# Mutational analysis of an antibody Fv against a bacterial DNA polymerase beta-like region

The binder, an antibody Fv, covered a largely helical surface on the beta-like region of a bacterial DNA polymerase, where nonpolar side chains lay beside a pair of arginines.

Target sequence: MAEIAASIRNSVDLFLAAVKTSYPLTAAYLYGSYAKGTATPWSDIDLALILRTFLHDPYEDQVSLMRLAARIDDRIEPLPFTEDTFTPNNPLVYEIQRYGIPWHDESLASDKPRKISHV

Starting design: VH: EVQLVESGGGLVQPGGSLRLSCVASGLDFDKYAMSWVRQAPGKGLEWVSAISGSGGRTYYSDSVKGRFTISRDSSMNTLYLQMDSLRVEDTAVYFCARELYEDKGKFGDFLDQFEYWGQGTLVTVSS VL: QSVVTQPPSVSAAPGQKVTISCSGGSFLFIVGSVSWYQQLPGTAPKLLIYDDNKRPSGIPDRFSGSKSGTSATLDITGLQTGDEADYYCGTEEVIKARAVFGGGTKLTVL

A model of the two together, with the target as the first chain:
Amino acid sequence: MAEIAASIRNSVDLFLAAVKTSYPLTAAYLYGSYAKGTATPWSDIDLALILRTFLHDPYEDQVSLMRLAARIDDRIEPLPFTEDTFTPNNPLVYEIQRYGIPWHDESLASDKPRKISHV
Amino acid sequence: EVQLVESGGGLVQPGGSLRLSCVASGLDFDKYAMSWVRQAPGKGLEWVSAISGSGGRTYYSDSVKGRFTISRDSSMNTLYLQMDSLRVEDTAVYFCARELYEDKGKFGDFLDQFEYWGQGTLVTVSS
Amino acid sequence: QSVVTQPPSVSAAPGQKVTISCSGGSFLFIVGSVSWYQQLPGTAPKLLIYDDNKRPSGIPDRFSGSKSGTSATLDITGLQTGDEADYYCGTEEVIKARAVFGGGTKLTVL
């Protein structure tokens, strides 16, 4: 079981709170080494961010999210998606949907499946 | 010792243009984001524009976007502000300022804390 | 400034303490570092406080900064007549990628 250090949880919680002020965030997933339990203190904190829509475009929005991450904890590597782009035919999305950890907050406490496209 | 010296201010009519310069010495010019900050007579500080240490990223306040162009020349250690379509409300003392921290290297231009300031150059826009 | 607000003026007697406030939205100060600047009449601004509460070399410890929630403060103790100046707080709107300053506070030492 992957345990998330308090400092990591603190950084991610702060980051997501700030993201919500400007982006229509619907879900977040931790993936990569922290989700697999193989992280070291030097590992990136890989976060998939599911947005209802991009504010500008995927590239410009990622740049803005990386700027925000750099202010909070520069190990955070945000990667934005929308429902339309968070599909399992993307190999990275398949990995996130299979091995990713939904980030726990009140919106993620629902009984619904963790995929953005619930059918 | 770090020094920032602005020049290029003056009197100009509305709709006119001016180019401000800021010559930097005593620092690794290319490592730091630089900003222009202005102060209208009797008013507070207003951030105008910034450019990353590399020059690859530029930032503008809404009040000047589309009219002003920030640039830098690494070979001359000089920051520029090209001001076009000037308005009376652009009348101010214009300071150049250097960011406290070096660029972080990722998406990490800080635009928030100004360690060094020049003396300012006055721009007056009036008929 | 509408994003960050300061009282227009404060005053106190020599030797007293004064507190200058800087108020903004809660996420502005969660992610943005707060800096404070002193501007003596006819001069350029000078950095007094960076990273919310740190002093550059040469700034005496009677100047101190703090940040809590939606508010930041500059405290000046042992007021001197030479402290009469305008004081500005500054921060960044990180997502919009722009710097913002408070409207400034004129300190009068009576």

Residues were numbered sequentially along each chain, without an antibody scheme, and those marked heavy or light belonged to the binder. At the outset, CDR-H3 and CDR-L3 converged on target R67 and R71, while CDR-L1 reached the helix bearing target L14, A17, A18 and T21. Each round mutated the best design so far, termed the parent. All structures and binding changes came from computational predictions of each variant's interface, and none was measured.

Round 1. Predicted binding after heavy F107W and heavy F110Y was on par with that of the parent. In CDR-H3, the tryptophan still lay against target V63 and M66 but no longer against R67, and the tyrosine met target R71 as the phenylalanine had. The aromatic exchanges appeared to be tolerated, but were not retained.

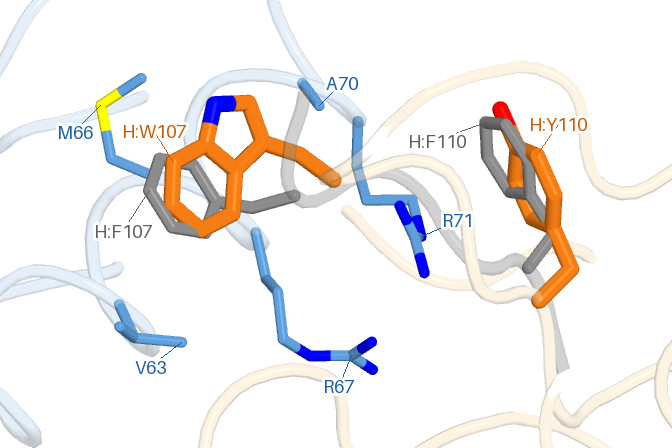
Heavy F107W and F110Y beside target V63, M66, R67, A70 and R71, with old side chains in gray, new ones in orange and target residues in blue. Here and below, any dashes link polar atoms that lie close in one sampled model; the discussion ignores those that don't recur across predictions.

Round 2. For the variant carrying heavy D109K, light F27D and light V31L, computed binding strength was lower than for the parent, which was kept. Heavy D109 had formed backbone hydrogen bonds to target R67 and R71. In CDR-L1, light F27 had covered target A17, A18 and T21, and light V31 had met target L68 and I72. The variant could not be placed reliably. A positive charge near arginines and a carboxylate on a mostly nonpolar patch were both plausible liabilities.

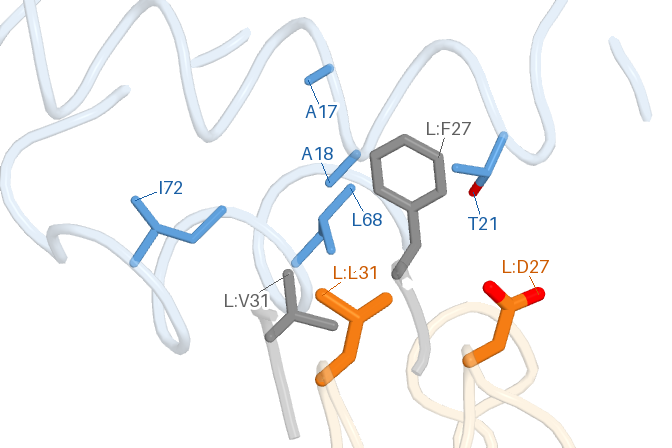
Light V31L and F27D with target A17, A18, T21, L68 and I72.

Round 3. With heavy Y59L, heavy K106H and light V94W, modelled binding went down, and the set was discarded. In the parent, heavy Y59 in CDR-H2 only grazed target R67 and heavy K106 had no consistent partner, whereas light V94 in CDR-L3 nestled among target R67, L68 and R71. Tryptophan may have been too bulky there, although the variant gave no dependable structure to support this.

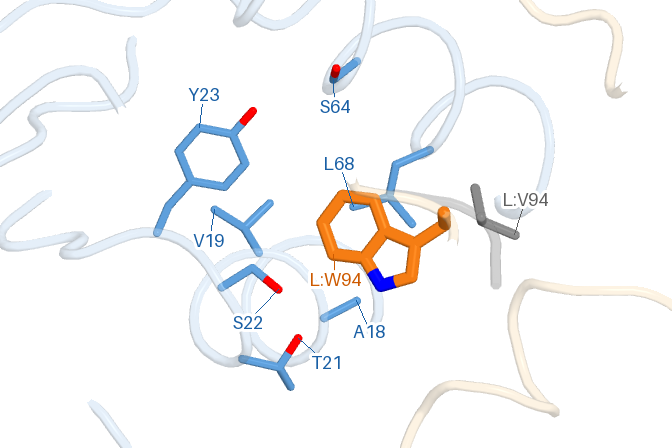
Light V94W with target residues including S22, Y23, S64 and L68.

Round 4. Heavy D109L alone seemed neutral for predicted binding and was not carried forward. The hydrogen bonds to target R67 and R71 survived the loss of the carboxylate, as backbone bonds can. The binder also shifted, and heavy R57 gained a salt bridge with target E60. A negative charge at heavy 109 thus appeared dispensable, though the new bridge may have offset a loss.

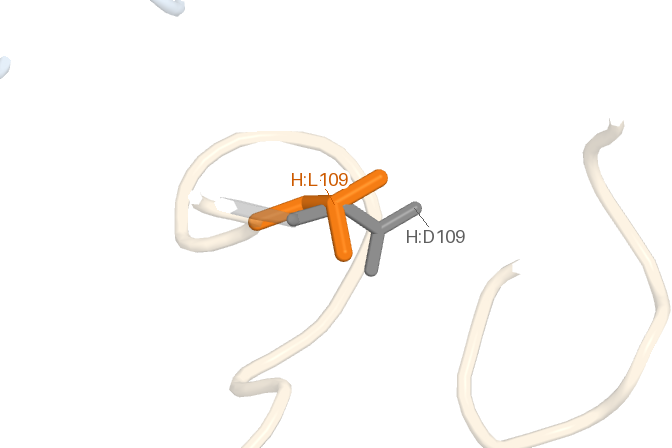
Heavy D109L, with the parent superimposed on the variant's pose.

Round 5. Heavy G108Y left the binder's modelled hold on the target tighter, and this variant became the parent. The glycine in CDR-H3 had merely brushed target A70 and R71, whereas the tyrosine rested against target A70 and D74. Light F27 also gained contact with target L14. The added ring probably helped by covering surface that glycine, lacking a side chain, could not reach.

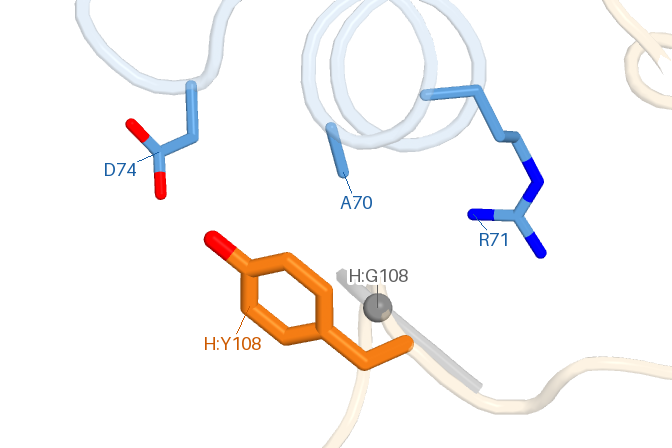
Heavy G108Y with target A70, R71 and D74.

Round 6. With heavy K106L, predicted binding held steady, and the parent was unchanged. The lysine had skimmed target Y59 and V63, and the leucine skimmed only V63. Nearby, heavy D109 gained a salt bridge with target R67 but lost its backbone hydrogen bond to R71. Heavy 106 was probably too peripheral for added hydrophobicity to matter.

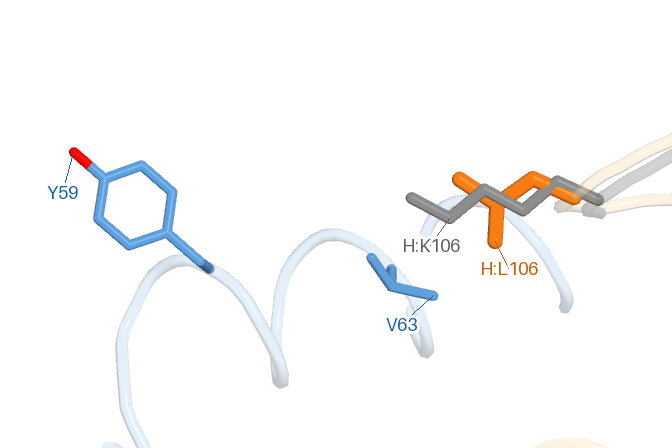
Heavy K106L with target Y59 and V63.

Round 7. After light A97G, computed binding matched that of the parent, so the alanine stayed. Both residues made only glancing contact with target R67 from CDR-L3, suggesting that the methyl group contributed little. Heavy Y59 settled against that arginine and heavy D109 formed a salt bridge with it, without net benefit.

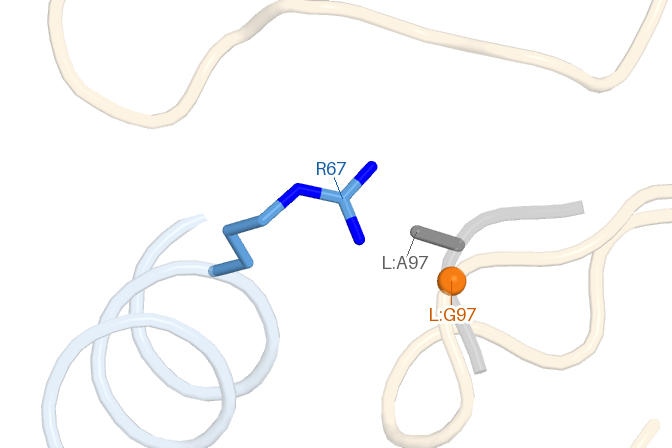
Light A97G with target R67.

Round 8. For the variant combining heavy Y108T and light V31M, expected binding strength was far lower than for the parent, and both mutations were dropped. No trustworthy arrangement of the complex emerged. Threonine removed the ring that had covered target A70 and D74, while methionine lengthened a side chain that had fitted against target L68 and R71. Lost packing, crowding or both could have been responsible.

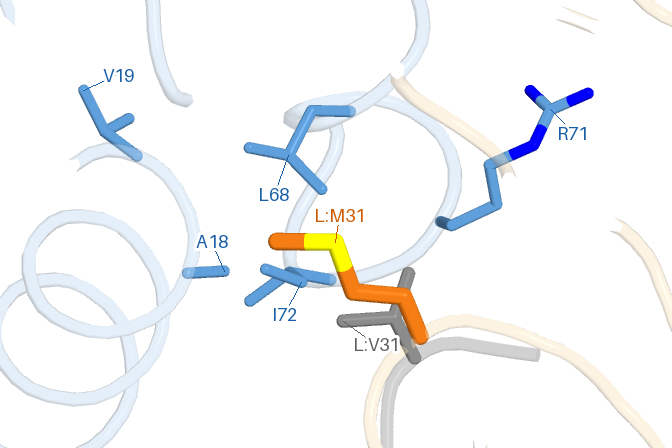
Light V31M, overlaid on the parent's pose, with target A18, V19, L68, R71 and I72.

Round 9. With heavy G56D, heavy F110T and light I95L, predicted binding went up, and all three entered the parent. Light I95 had contacted target S22, Y23 and L68. Leucine gave up S22, kept the other two, and added packing with target S64 and L65 and a backbone hydrogen bond to S64. Heavy 56 in CDR-H2 had no stable contact before or after, heavy T110 only grazed target R71 where the phenylalanine had packed, and heavy F107 lost a backbone hydrogen bond to that arginine. Leucine's different branching may have suited the space between the helices, but its contribution was not isolated.

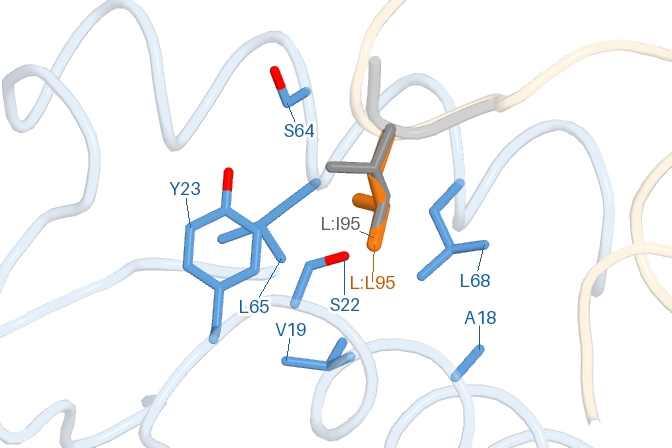
Light I95L with target residues including S22, Y23, S64, L65 and L68.

Round 10. Together, heavy F107H, light F27L and light L95Y seemed to hurt modelled binding severely, and none was kept. Histidine put a more polar ring where heavy F107 had met target V63, M66 and R67. Leucine replaced the broad ring of light F27 over target L14, A17, A18 and T21, and tyrosine enlarged light 95 beside target Y23, S64, L65 and L68. Any of these could have disturbed packing, and the variant's position was too uncertain to tell.

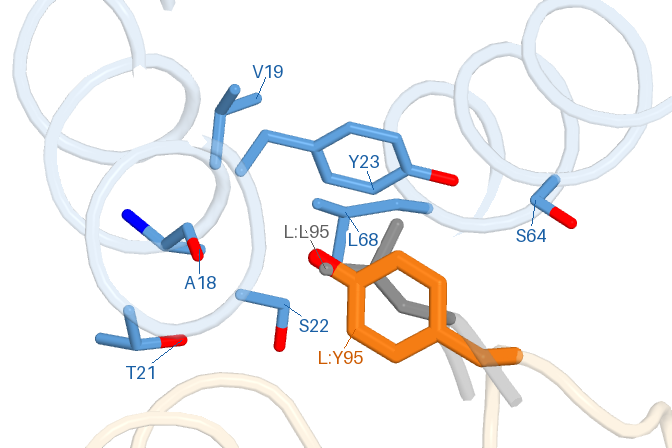
Light L95Y with target residues including S22, Y23, S64 and L68.

Round 11. Heavy D109T left the predicted grip on the target firmer and was adopted. Threonine preserved the backbone hydrogen bonds to target R67 and R71, and heavy F107 regained its own to R71. Since leucine had been neutral here in an earlier parent, charge removal alone seemed an insufficient explanation. The small, beta-branched side chain may instead have favored a useful loop conformation.

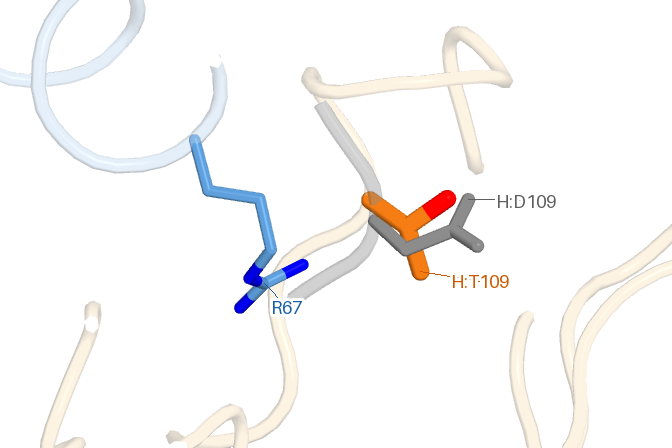
Heavy D109T with target R67.

Round 12. Computed binding with light G32S and light A97G improved, and both were carried forward. Light S32 in CDR-L1 brushed target R71, where glycine had made no lasting contact, while light 97 went from packing against target R67 to grazing it. Target R71 also lost its backbone hydrogen bond with heavy F107 and its packing with light V31. These contacts did not explain the gain. The neutral result for light A97G in round 7 hinted at a role for the serine, but the parent had since changed.

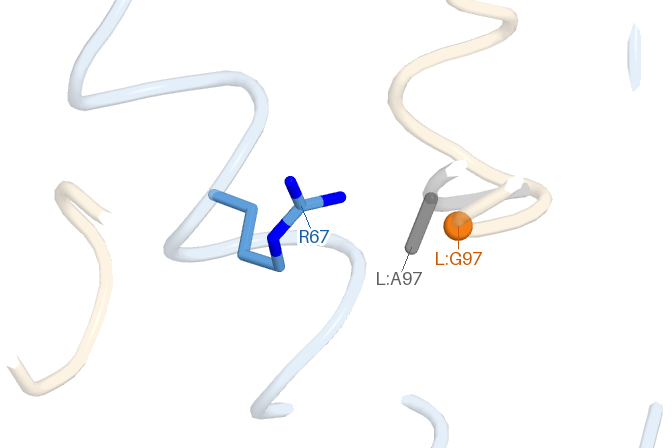
Light A97G beside target R67.

Round 13. After heavy F107L, predicted binding was worse than that of the parent, and the phenylalanine remained. Leucine still met target M66 and R67 but no longer reached V63. Tryptophan had preserved the V63 contact in the neutral pair of round 1, so a large aromatic ring probably spanned this stretch of helix better.

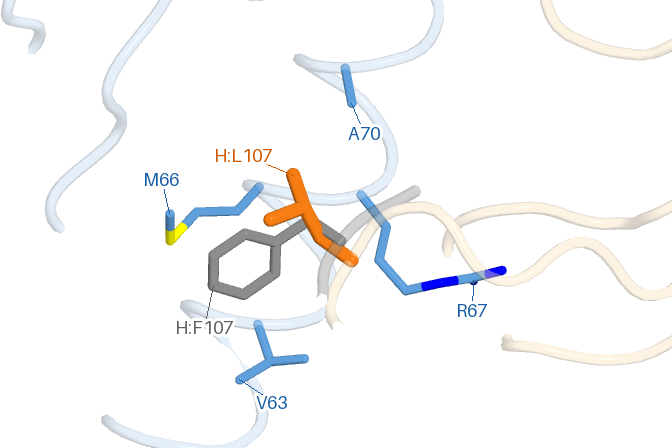
Heavy F107L with target V63, M66, R67 and A70.

Round 14. For the light I30D variant, modelled binding strength was far below that of the parent, and the mutation was rejected. The CDR-L1 isoleucine had lain against target L14, and with aspartate the binder had no well-defined placement. Exchanging a hydrophobic partner for a charge that is costly to bury was a likely cause.

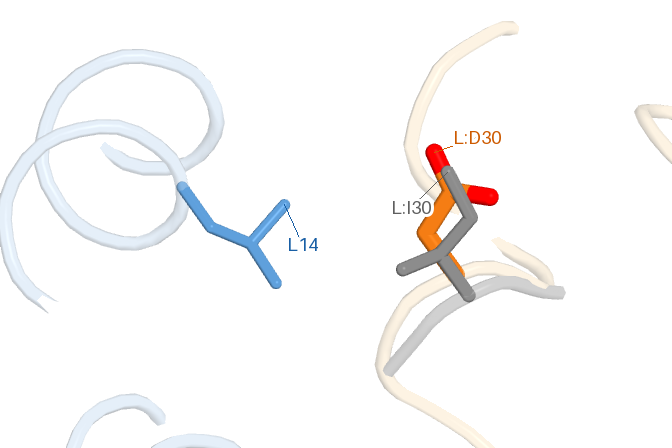
Light I30D with target L14.

The best design overall was that of round 12, which was predicted to bind far better than the start and had a confidently modelled interface. It carried heavy G56D, G108Y, D109T and F110T, together with light G32S, I95L and A97G.

Final design: VH: EVQLVESGGGLVQPGGSLRLSCVASGLDFDKYAMSWVRQAPGKGLEWVSAISGSGDRTYYSDSVKGRFTISRDSSMNTLYLQMDSLRVEDTAVYFCARELYEDKGKFYTTLDQFEYWGQGTLVTVSS VL: QSVVTQPPSVSAAPGQKVTISCSGGSFLFIVSSVSWYQQLPGTAPKLLIYDDNKRPSGIPDRFSGSKSGTSATLDITGLQTGDEADYYCGTEEVLKGRAVFGGGTKLTVL

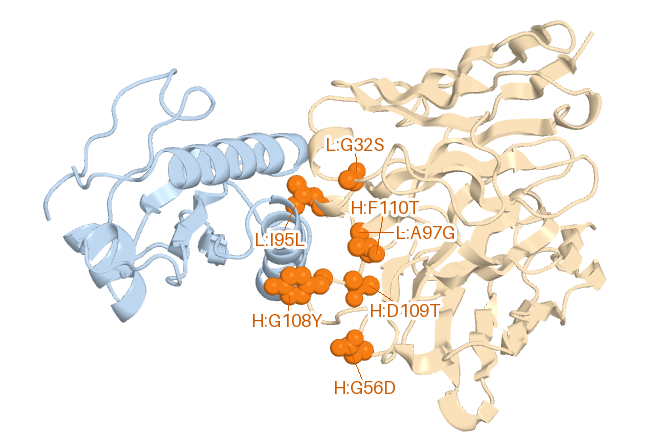
The final complex, with the target in pale blue, the binder in pale orange and side chains differing from the start as orange spheres.

Overall, the predictions favored well-fitted nonpolar side chains around polar contacts with target R67 and R71. In CDR-H3, this meant a large hydrophobic aromatic at heavy 107 over target V63 and M66, tyrosine at heavy 108 against target A70 and D74, and threonine at heavy 109, with a backbone hydrogen bond to target R67. The favored light chain placed hydrophobic F27 and I30 on the helix bearing target L14, compact valines at light 31 and 94 against target L68, and leucine at light 95 between target Y23 and L65. Light E92 formed salt bridges with both arginines and heavy R57 met target Y59 and V63, although neither binder residue was varied. The clearest changes to avoid were aspartate at light 30 and the smaller leucine at heavy 107. Combined mutations also argued, less certainly, against a charge at light 27, lysine at heavy 109 and bulkier side chains at light 31, 94 and 95.